Q: The target is the flagellar protein FliT from Opitutae: MSASKFSRFLEFLELHENLLHAETQAIAAKHLDTIESLIEAKQENLNFLLEAKEELKSNPRDDQRADELIEKILELQDRNTKSFSKLYQDKALEKKGRGREQLSQDKRLKRAYLG

The starting design is a 70-residue minibinder: MEFEFKVIEIKDENGKKRYILSVVDEKNNVIYSSKGLLTKEELVKELQEQSKKYKPPGGPEIEKYILEAL

Predicted starting complex, target first:
Amino acid sequence: MSASKFSRFLEFLELHENLLHAETQAIAAKHLDTIESLIEAKQENLNFLLEAKEELKSNPRDDQRADELIEKILELQDRNTKSFSKLYQDKALEKKGRGREQLSQDKRLKRAYLG
Amino acid sequence: MEFEFKVIEIKDENGKKRYILSVVDEKNNVIYSSKGLLTKEELVKELQEQSKKYKPPGGPEIEKYILEAL
Repeated sequence: MSASKFSRFLEFLELHENLLHAETQAIAAKHLDTIESLIEAKQENLNFLLEAKEELKSNPRDDQRADELIEKILELQDRNTKSFSKLYQDKALEKKGRGREQLSQDKRLKRAYLG
Repeated sequence: MEFEFKVIEIKDENGKKRYILSVVDEKNNVIYSSKGLLTKEELVKELQEQSKKYKPPGGPEIEKYILEAL
């Protein structure tokens, strides 16, 4: 029995929400490697969402569950952006002794969240 | 090699939002720029297409454009 295309779209939405919850926890824990991995996973999942949406016959926003998930995802993303901005301003990220690779990671994370 | 996507939002004479997508390299050289002013749907298409070439750009602002278009 094949899964419906809409069910697959919902599965990607639920995965995205879970990635955002994990990101919230990683930011709170100041685990920069984990944050960067979650950014990459979110980017990959966004591509899957776009592909799954193109296969749908209807606007997913017409479904109450999908609409509520998308709105929650947008809220979580805004909250994580604000939380990361605060983490970046924390002097712990500016401490001496950070190597060249960690400075490159800081630049990548700054670019990802602060544009 | 790391790339960055930059989105410039412009209001036209009628107040409608239009967009330009640029891809820059690590030295801030513009290596790709969309042609003309894009609608939001066209921007999302360009983001999807260019991300296949330049690896995902990341960033909550870029992700927001895609999520809002779902």

Where does it sit?

A: Its second helix lies against FliT's helices, meeting the hydrophobic Leu46, Leu50, Ile73 and Leu74 and the polar Lys42 and Gln77. Its first strand reaches FliT's Arg111. All structures and binding changes here are computed, not measured. Each design modifies the best so far, called the parent sequence.

Q: What do Gln48→Tyr and Pro56→Ser do?

A: Gln48, in the binder's first helix, rests on target Leu50, and loop residue Pro56 grazes target Gln43. Predicted binding is about unchanged, so the parent sequence stays. Tyr48 adds contact with FliT's Asn47 and a hydrogen bond to its Glu51, without evident benefit.

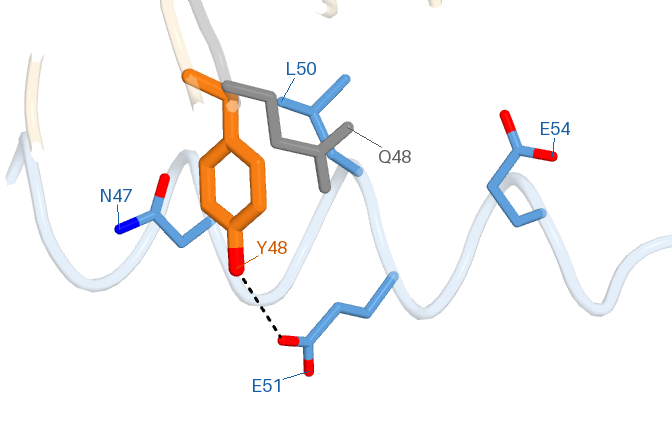
Gln48→Tyr near target Asn47, Leu50 and Glu51, with the old side chain gray, the new one orange and target residues blue. The close-ups each come from a single predicted structure, whose polar contacts are dashed; the discussion ignores those that don't recur across predictions.

Q: And Gly58→Lys with Leu70→Ile?

A: Gly58, in the loop before the second helix, skims target Ile39, Gln43 and Ala112. The terminal Leu70 touches target Phe9 and Leu49, and its backbone hydrogen-bonds to Lys53. Predicted affinity holds roughly level, and neither substitution is kept. Isoleucine retains the hydrophobic contacts but loses that bond, while lysine hardly engages.

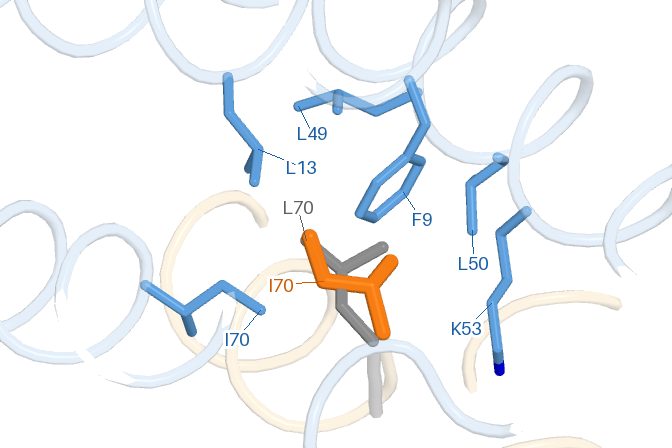
Leu70→Ile near target Phe9, Leu49 and Lys53.

Q: What about Val44→Leu and Ile66→Met?

A: Val44, in the first helix, brushes target Leu50, and Ile66, in the second, covers Leu46 and Leu50. Predicted affinity decreases. The binder cannot be placed reliably, so no contacts explain why.

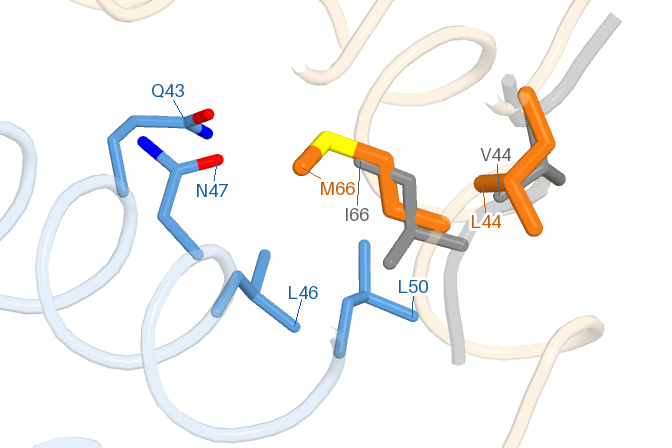
Ile66→Met and Val44→Leu near target Leu46 and Leu50.

Q: How do Glu4→Asp and Gly58→Pro fare?

A: Glu4, in the first strand, forms a salt bridge with target Arg111, while Gly58 makes only glancing contact. Predicted binding is essentially unchanged, and the parent sequence stands. Asp4 loses the bridge, and Pro58 settles against target Gln43.

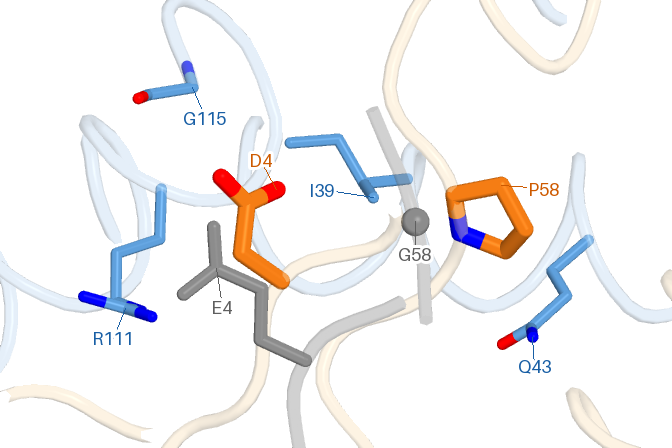
Gly58→Pro and Glu4→Asp near target Gln43 and Arg111.

Q: What about Glu4→Phe and Gly58→Ile?

A: These replace the same bridging glutamate and loosely engaged glycine. Predicted affinity rises sharply, and this becomes the parent sequence. Phe4 finds no steady partner here, but Ile58 lies against target Gln43 and hydrogen-bonds to it through the backbone. Binder Glu63 also gains a hydrogen bond to target His16. A better seated loop may be the reason, though neither substitution is isolated.

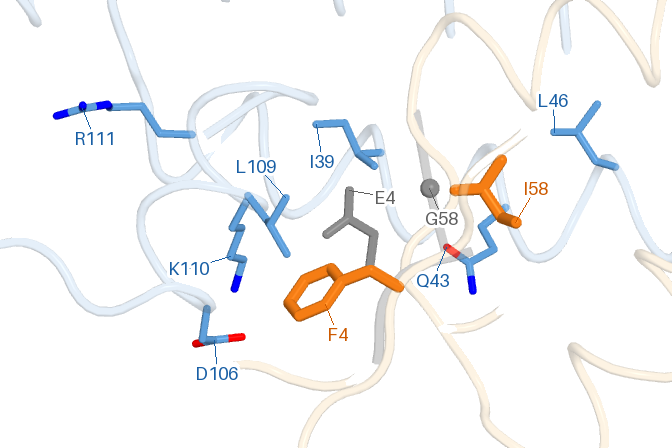
Gly58→Ile and Glu4→Phe near target Gln43 and Arg111.

Q: And Pro60→Ser with Leu70→Glu?

A: Pro60, at the start of the second helix, touches target Thr81 and Tyr113, with a backbone hydrogen bond to Gln77. Leu70 rests on target Phe9 and Leu49. Predicted binding is greatly reduced, with no dependable pose. A charge beside hydrophobic residues could be costly, as could losing proline's rigidity.

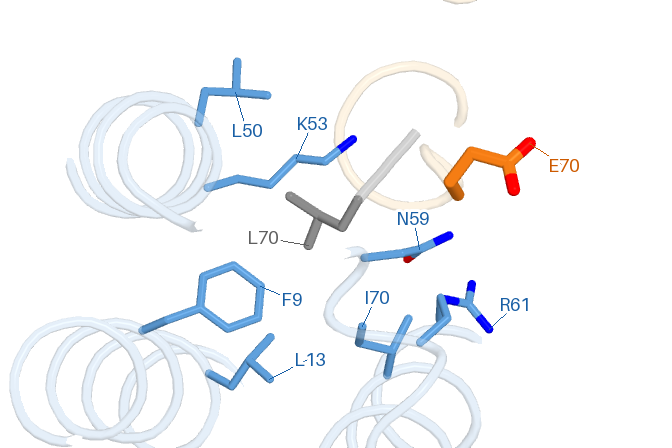
Leu70→Glu laid onto the earlier design's pose, near target Phe9 and Lys53.

Q: What follows from Lys64→Ser and Ile66→Trp?

A: Lys64, in the second helix, just reaches target Leu74 and Gln77, and Ile66 covers target Leu46 and Leu50. Predicted affinity falls steeply. Ser64 hydrogen-bonds to Gln77 and Trp66 touches both leucines, but binder Ile58 loses its bond to target Gln43. The bulky indole may disturb the neighbouring fit.

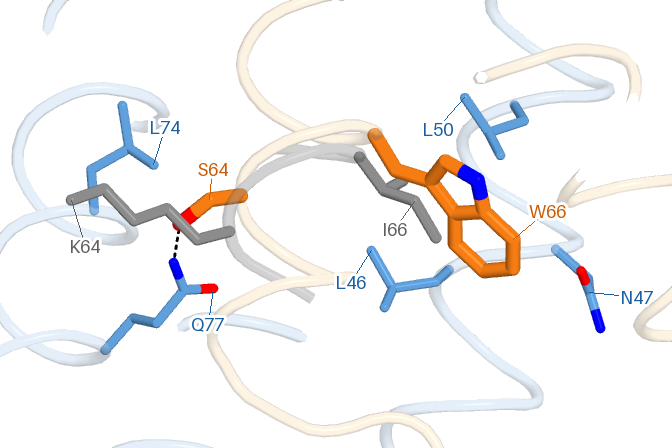
Ile66→Trp and Lys64→Ser near target Leu46, Leu50 and Gln77.

Q: How about Gln48→Leu and Ile58→Tyr?

A: Gln48 meets target Leu50, and Ile58 engages only target Gln43. This design is predicted to bind better and becomes the parent sequence. Leu48 touches FliT's Asn47 and Leu50. Tyr58 keeps the Gln43 contacts, extends over FliT's Leu46 and Asn47, and hydrogen-bonds to Asn47. A ring with a polar tip plausibly suits this mixed surface, though Leu48 may contribute. Binder Lys52 also gains a salt bridge to target Glu51.

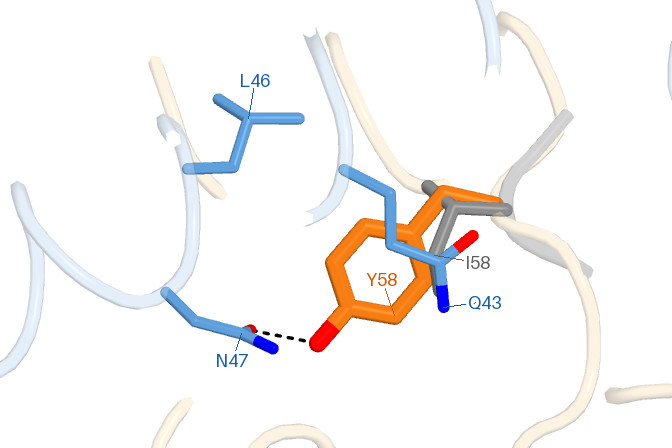
Ile58→Tyr near target Gln43, Leu46 and Asn47.

Q: What do Phe4→Gln and Leu67→Trp do?

A: Phe4 now leans on target Arg111, and Leu67, in the second helix, sits among target Leu46, Ile73, Leu74 and Gln77. Predicted binding is reduced. Gln4 still meets Arg111 and Trp67 reaches target Leu13, His16 and Ile70, but binder Pro60 loses its bond to Gln77. Fitting the larger ring may strain other contacts.

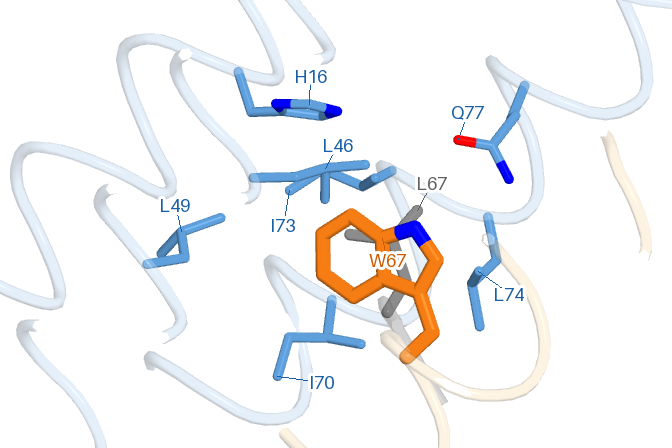
Leu67→Trp near target His16, Leu46, Ile73 and Leu74.

Q: And Ile66→Gln with Leu67→Tyr?

A: Both old residues cover the hydrophobic patch around target Leu46. Predicted affinity decreases markedly. Gln66 keeps the same neighbours and Tyr67 hydrogen-bonds to target His16 and Gln77, but the binder shifts. The patch seems to prefer aliphatic side chains.

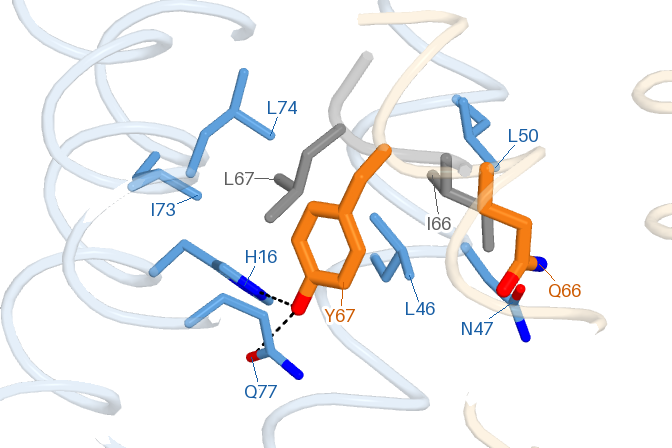
Leu67→Tyr and Ile66→Gln near target His16, Leu46, Leu50 and Gln77.

Q: What about Tyr58→Ile and Pro60→Ser?

A: Tyr58 spans target Gln43, Leu46 and Asn47, while Pro60 meets target Gln77, Thr81 and Tyr113. The design is predicted to bind far worse. Ser60 adds hydrogen bonds to FliT's backbone at Ala112 and Tyr113 but leaves Thr81, and Ile58 reaches only Gln43. The new bonds apparently cannot offset the losses.

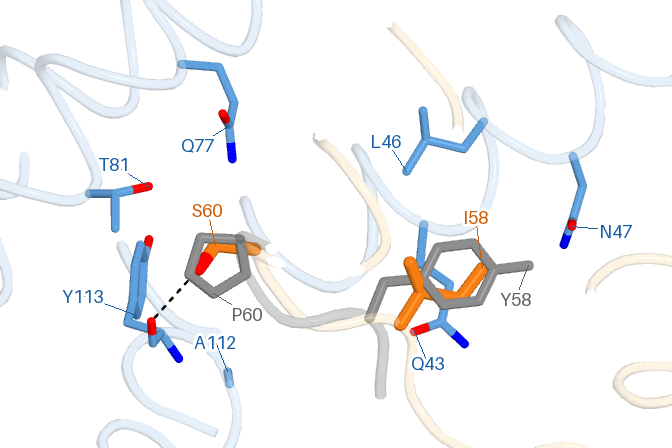
Tyr58→Ile and Pro60→Ser near target Gln43, Asn47, Ala112 and Tyr113.

Q: How do Lys55→Asn and Glu63→Arg fare?

A: Loop residue Lys55 has no steady partner. Glu63, in the second helix, forms a salt bridge with target Lys42, hydrogen-bonds to His16 and touches Leu46 and Gln77. Predicted affinity increases, giving a new parent sequence. Asn55 only grazes target Gln43, while Arg63 hydrogen-bonds to FliT's backbone at Ala112 and Tyr113. Arginine's reach and hydrogen-bond donors may outweigh repulsion from nearby Lys42, although its effect is not separated from that of Asn55.

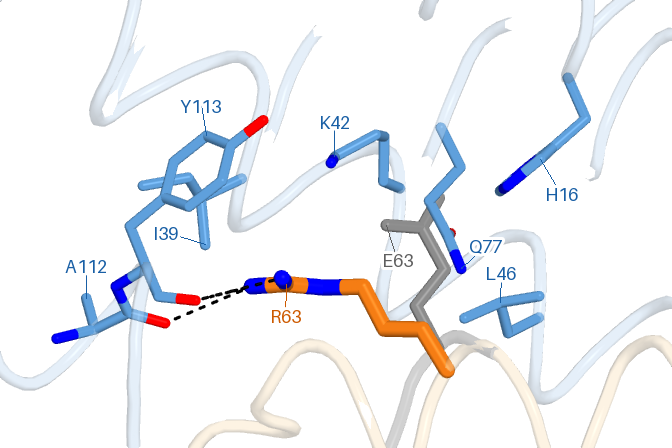
Glu63→Arg near target Lys42, Ala112 and Tyr113.

Q: And Tyr58→Phe with Ala69→Val?

A: Tyr58 hydrogen-bonds to target Asn47, and Ala69, ending the second helix, bonds through its backbone to target Lys53. There is a large fall in predicted affinity. Val69 keeps its bond, while Phe58 retains target Gln43 and Leu46 but loses Asn47. That suggests the hydroxyl matters, though valine, a poorer helix former, may share the cost.

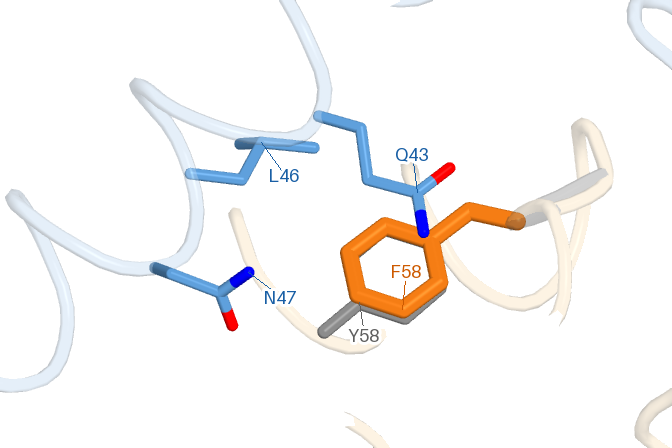
Tyr58→Phe near target Gln43, Leu46 and Asn47.

Q: What follows from Phe4→Trp and Leu67→Gly?

A: Phe4 touches target Arg111, and Leu67 lies on target Leu46, Ile73 and Leu74. Predicted affinity falls. Trp4 keeps its contact, but Gly67 scarcely meets FliT, probably leaving the hydrophobic patch underfilled.

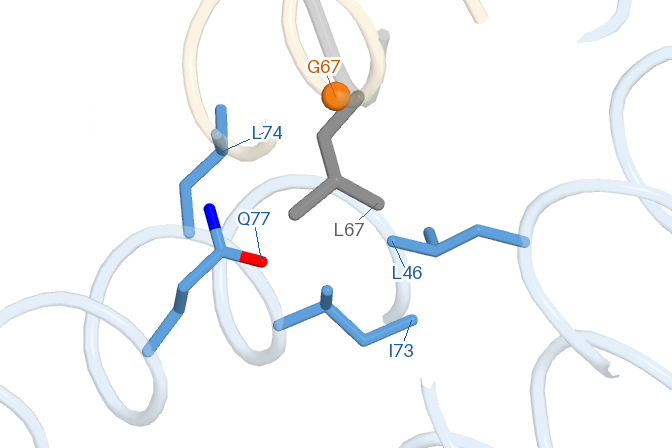
Leu67→Gly near target Leu46, Ile73 and Leu74.

Q: How about Tyr58→Phe with Leu70→Glu?

A: Tyr58 bonds to target Gln43 and Asn47, and Leu70 now nestles among target Phe9, Leu49, Lys53 and Ile70. Predicted binding is strongly reduced, and no reliable pose emerges. Both substitutions appear in earlier large losses, but neither appears alone.

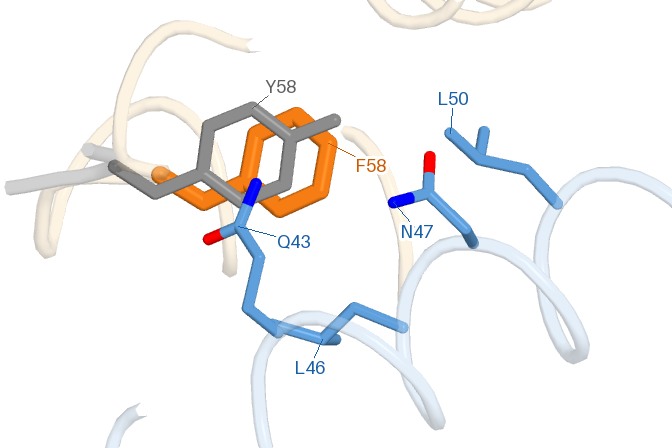
Tyr58→Phe near target Gln43, Leu46, Asn47 and Leu50.

Q: What do Tyr58→Ser and Arg63→Asp do?

A: Tyr58 covers target Gln43, Leu46 and Asn47, and Arg63 bonds to target Ala112 and Tyr113. Predicted affinity decreases sharply. Ser58 keeps only Gln43, and Asp63 loses both backbone partners. Both side chains look too short.

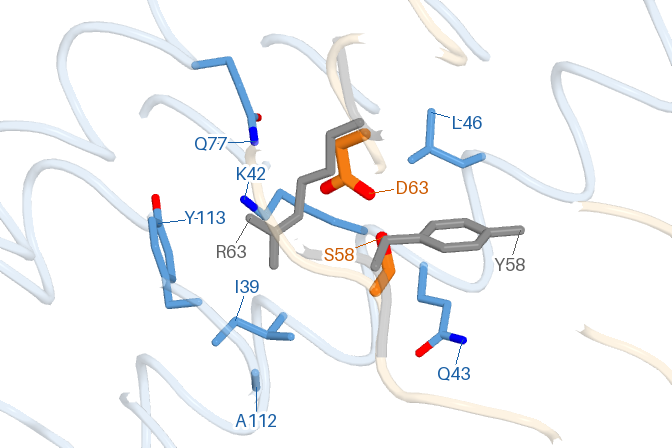
Arg63→Asp and Tyr58→Ser near target Lys42, Gln43, Ala112 and Tyr113.

Q: And Pro57→Arg with Arg63→Gln?

A: Loop residue Pro57 rests on target Ala112, one of Arg63's backbone partners. This design is predicted to bind worse. Arg57 forms a salt bridge with target Glu40, while Gln63 touches target Leu46 and Gln77 without the backbone bonds. A looser hold on FliT's C-terminal end may be responsible.

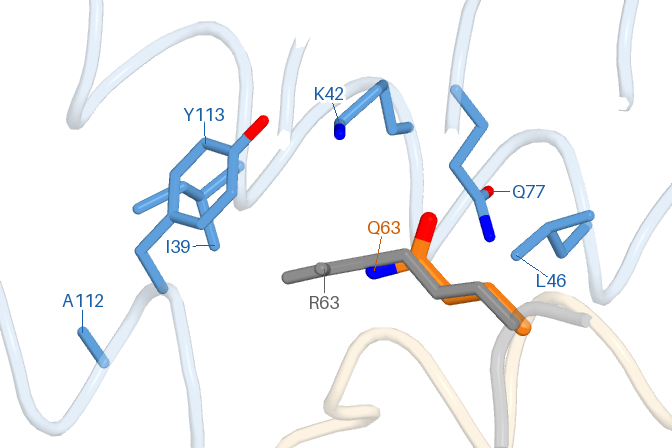
Arg63→Gln near target Leu46, Gln77, Ala112 and Tyr113.

Q: What about Arg63→His and Leu70→Gly?

A: Arg63 holds that same backbone, and Leu70 covers target Phe9 and Leu49. Predicted binding is much reduced. The placement is too uncertain for contacts to explain it.

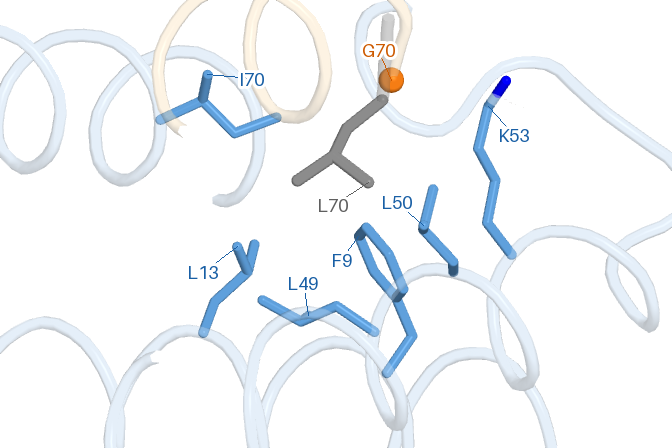
Leu70→Gly near target Phe9, Leu49 and Lys53.

Q: How do Pro57→Glu and Tyr58→Thr fare?

A: Pro57 touches target Ala112, and Tyr58 spans target Gln43, Leu46 and Asn47. Predicted affinity falls a long way. Glu57 forms a salt bridge with target Arg111, but Thr58 keeps only its backbone bond to Gln43. Losing tyrosine's broad contact is again a plausible cause.

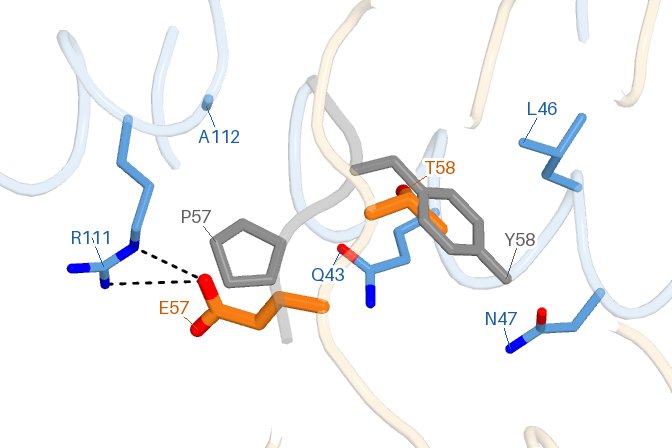
Tyr58→Thr and Pro57→Glu near target Gln43, Asn47 and Arg111.

Q: Which design is best overall?

A: The one carrying Glu4→Phe, Gln48→Leu, Lys55→Asn, Gly58→Tyr and Glu63→Arg. It is predicted to bind far better than the start, with a confidently modelled interface: MEFFFKVIEIKDENGKKRYILSVVDEKNNVIYSSKGLLTKEELVKELLEQSKKYNPPYGPEIRKYILEAL

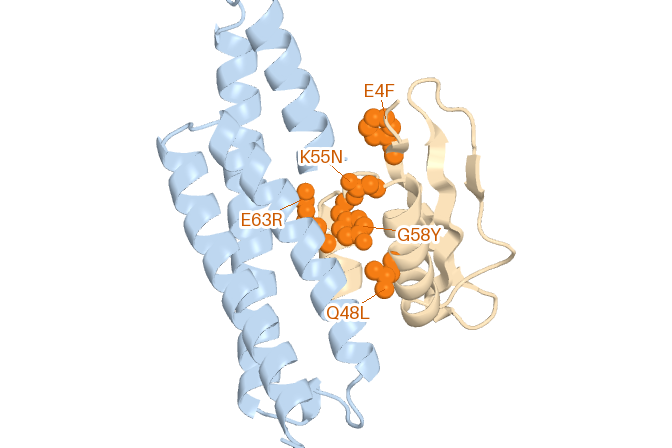
The final complex, with the target pale blue, the binder pale orange and side chains that differ from the start as orange spheres.

Q: What does this target want from a binder?

A: The predictions favor aliphatic side chains along the binder's second helix and tail: Ile66 on target Leu46 and Leu50, Leu67 on target Leu46, Ile73 and Leu74, and Leu70 by target Phe9 and Leu49, where isoleucine also seems tolerated.

Around that core, they favor Tyr58, whose ring covers the target helix while its hydroxyl can bond to Asn47, Pro60 against target Thr81, and a long hydrogen-bond donor, Arg63, reaching FliT's C-terminal backbone. Leu48 adds contact with target Asn47 and Leu50, and Phe4 with target Arg111.

They disfavor designs with large rings at binder positions 66 or 67, glycine at 67 or 70, glutamate at 70, or replacements for Tyr58. An extra hydrogen bond or salt bridge does not ensure better predicted binding, particularly when packing is lost. Because the substitutions come in pairs, each preference at a single position remains an inference.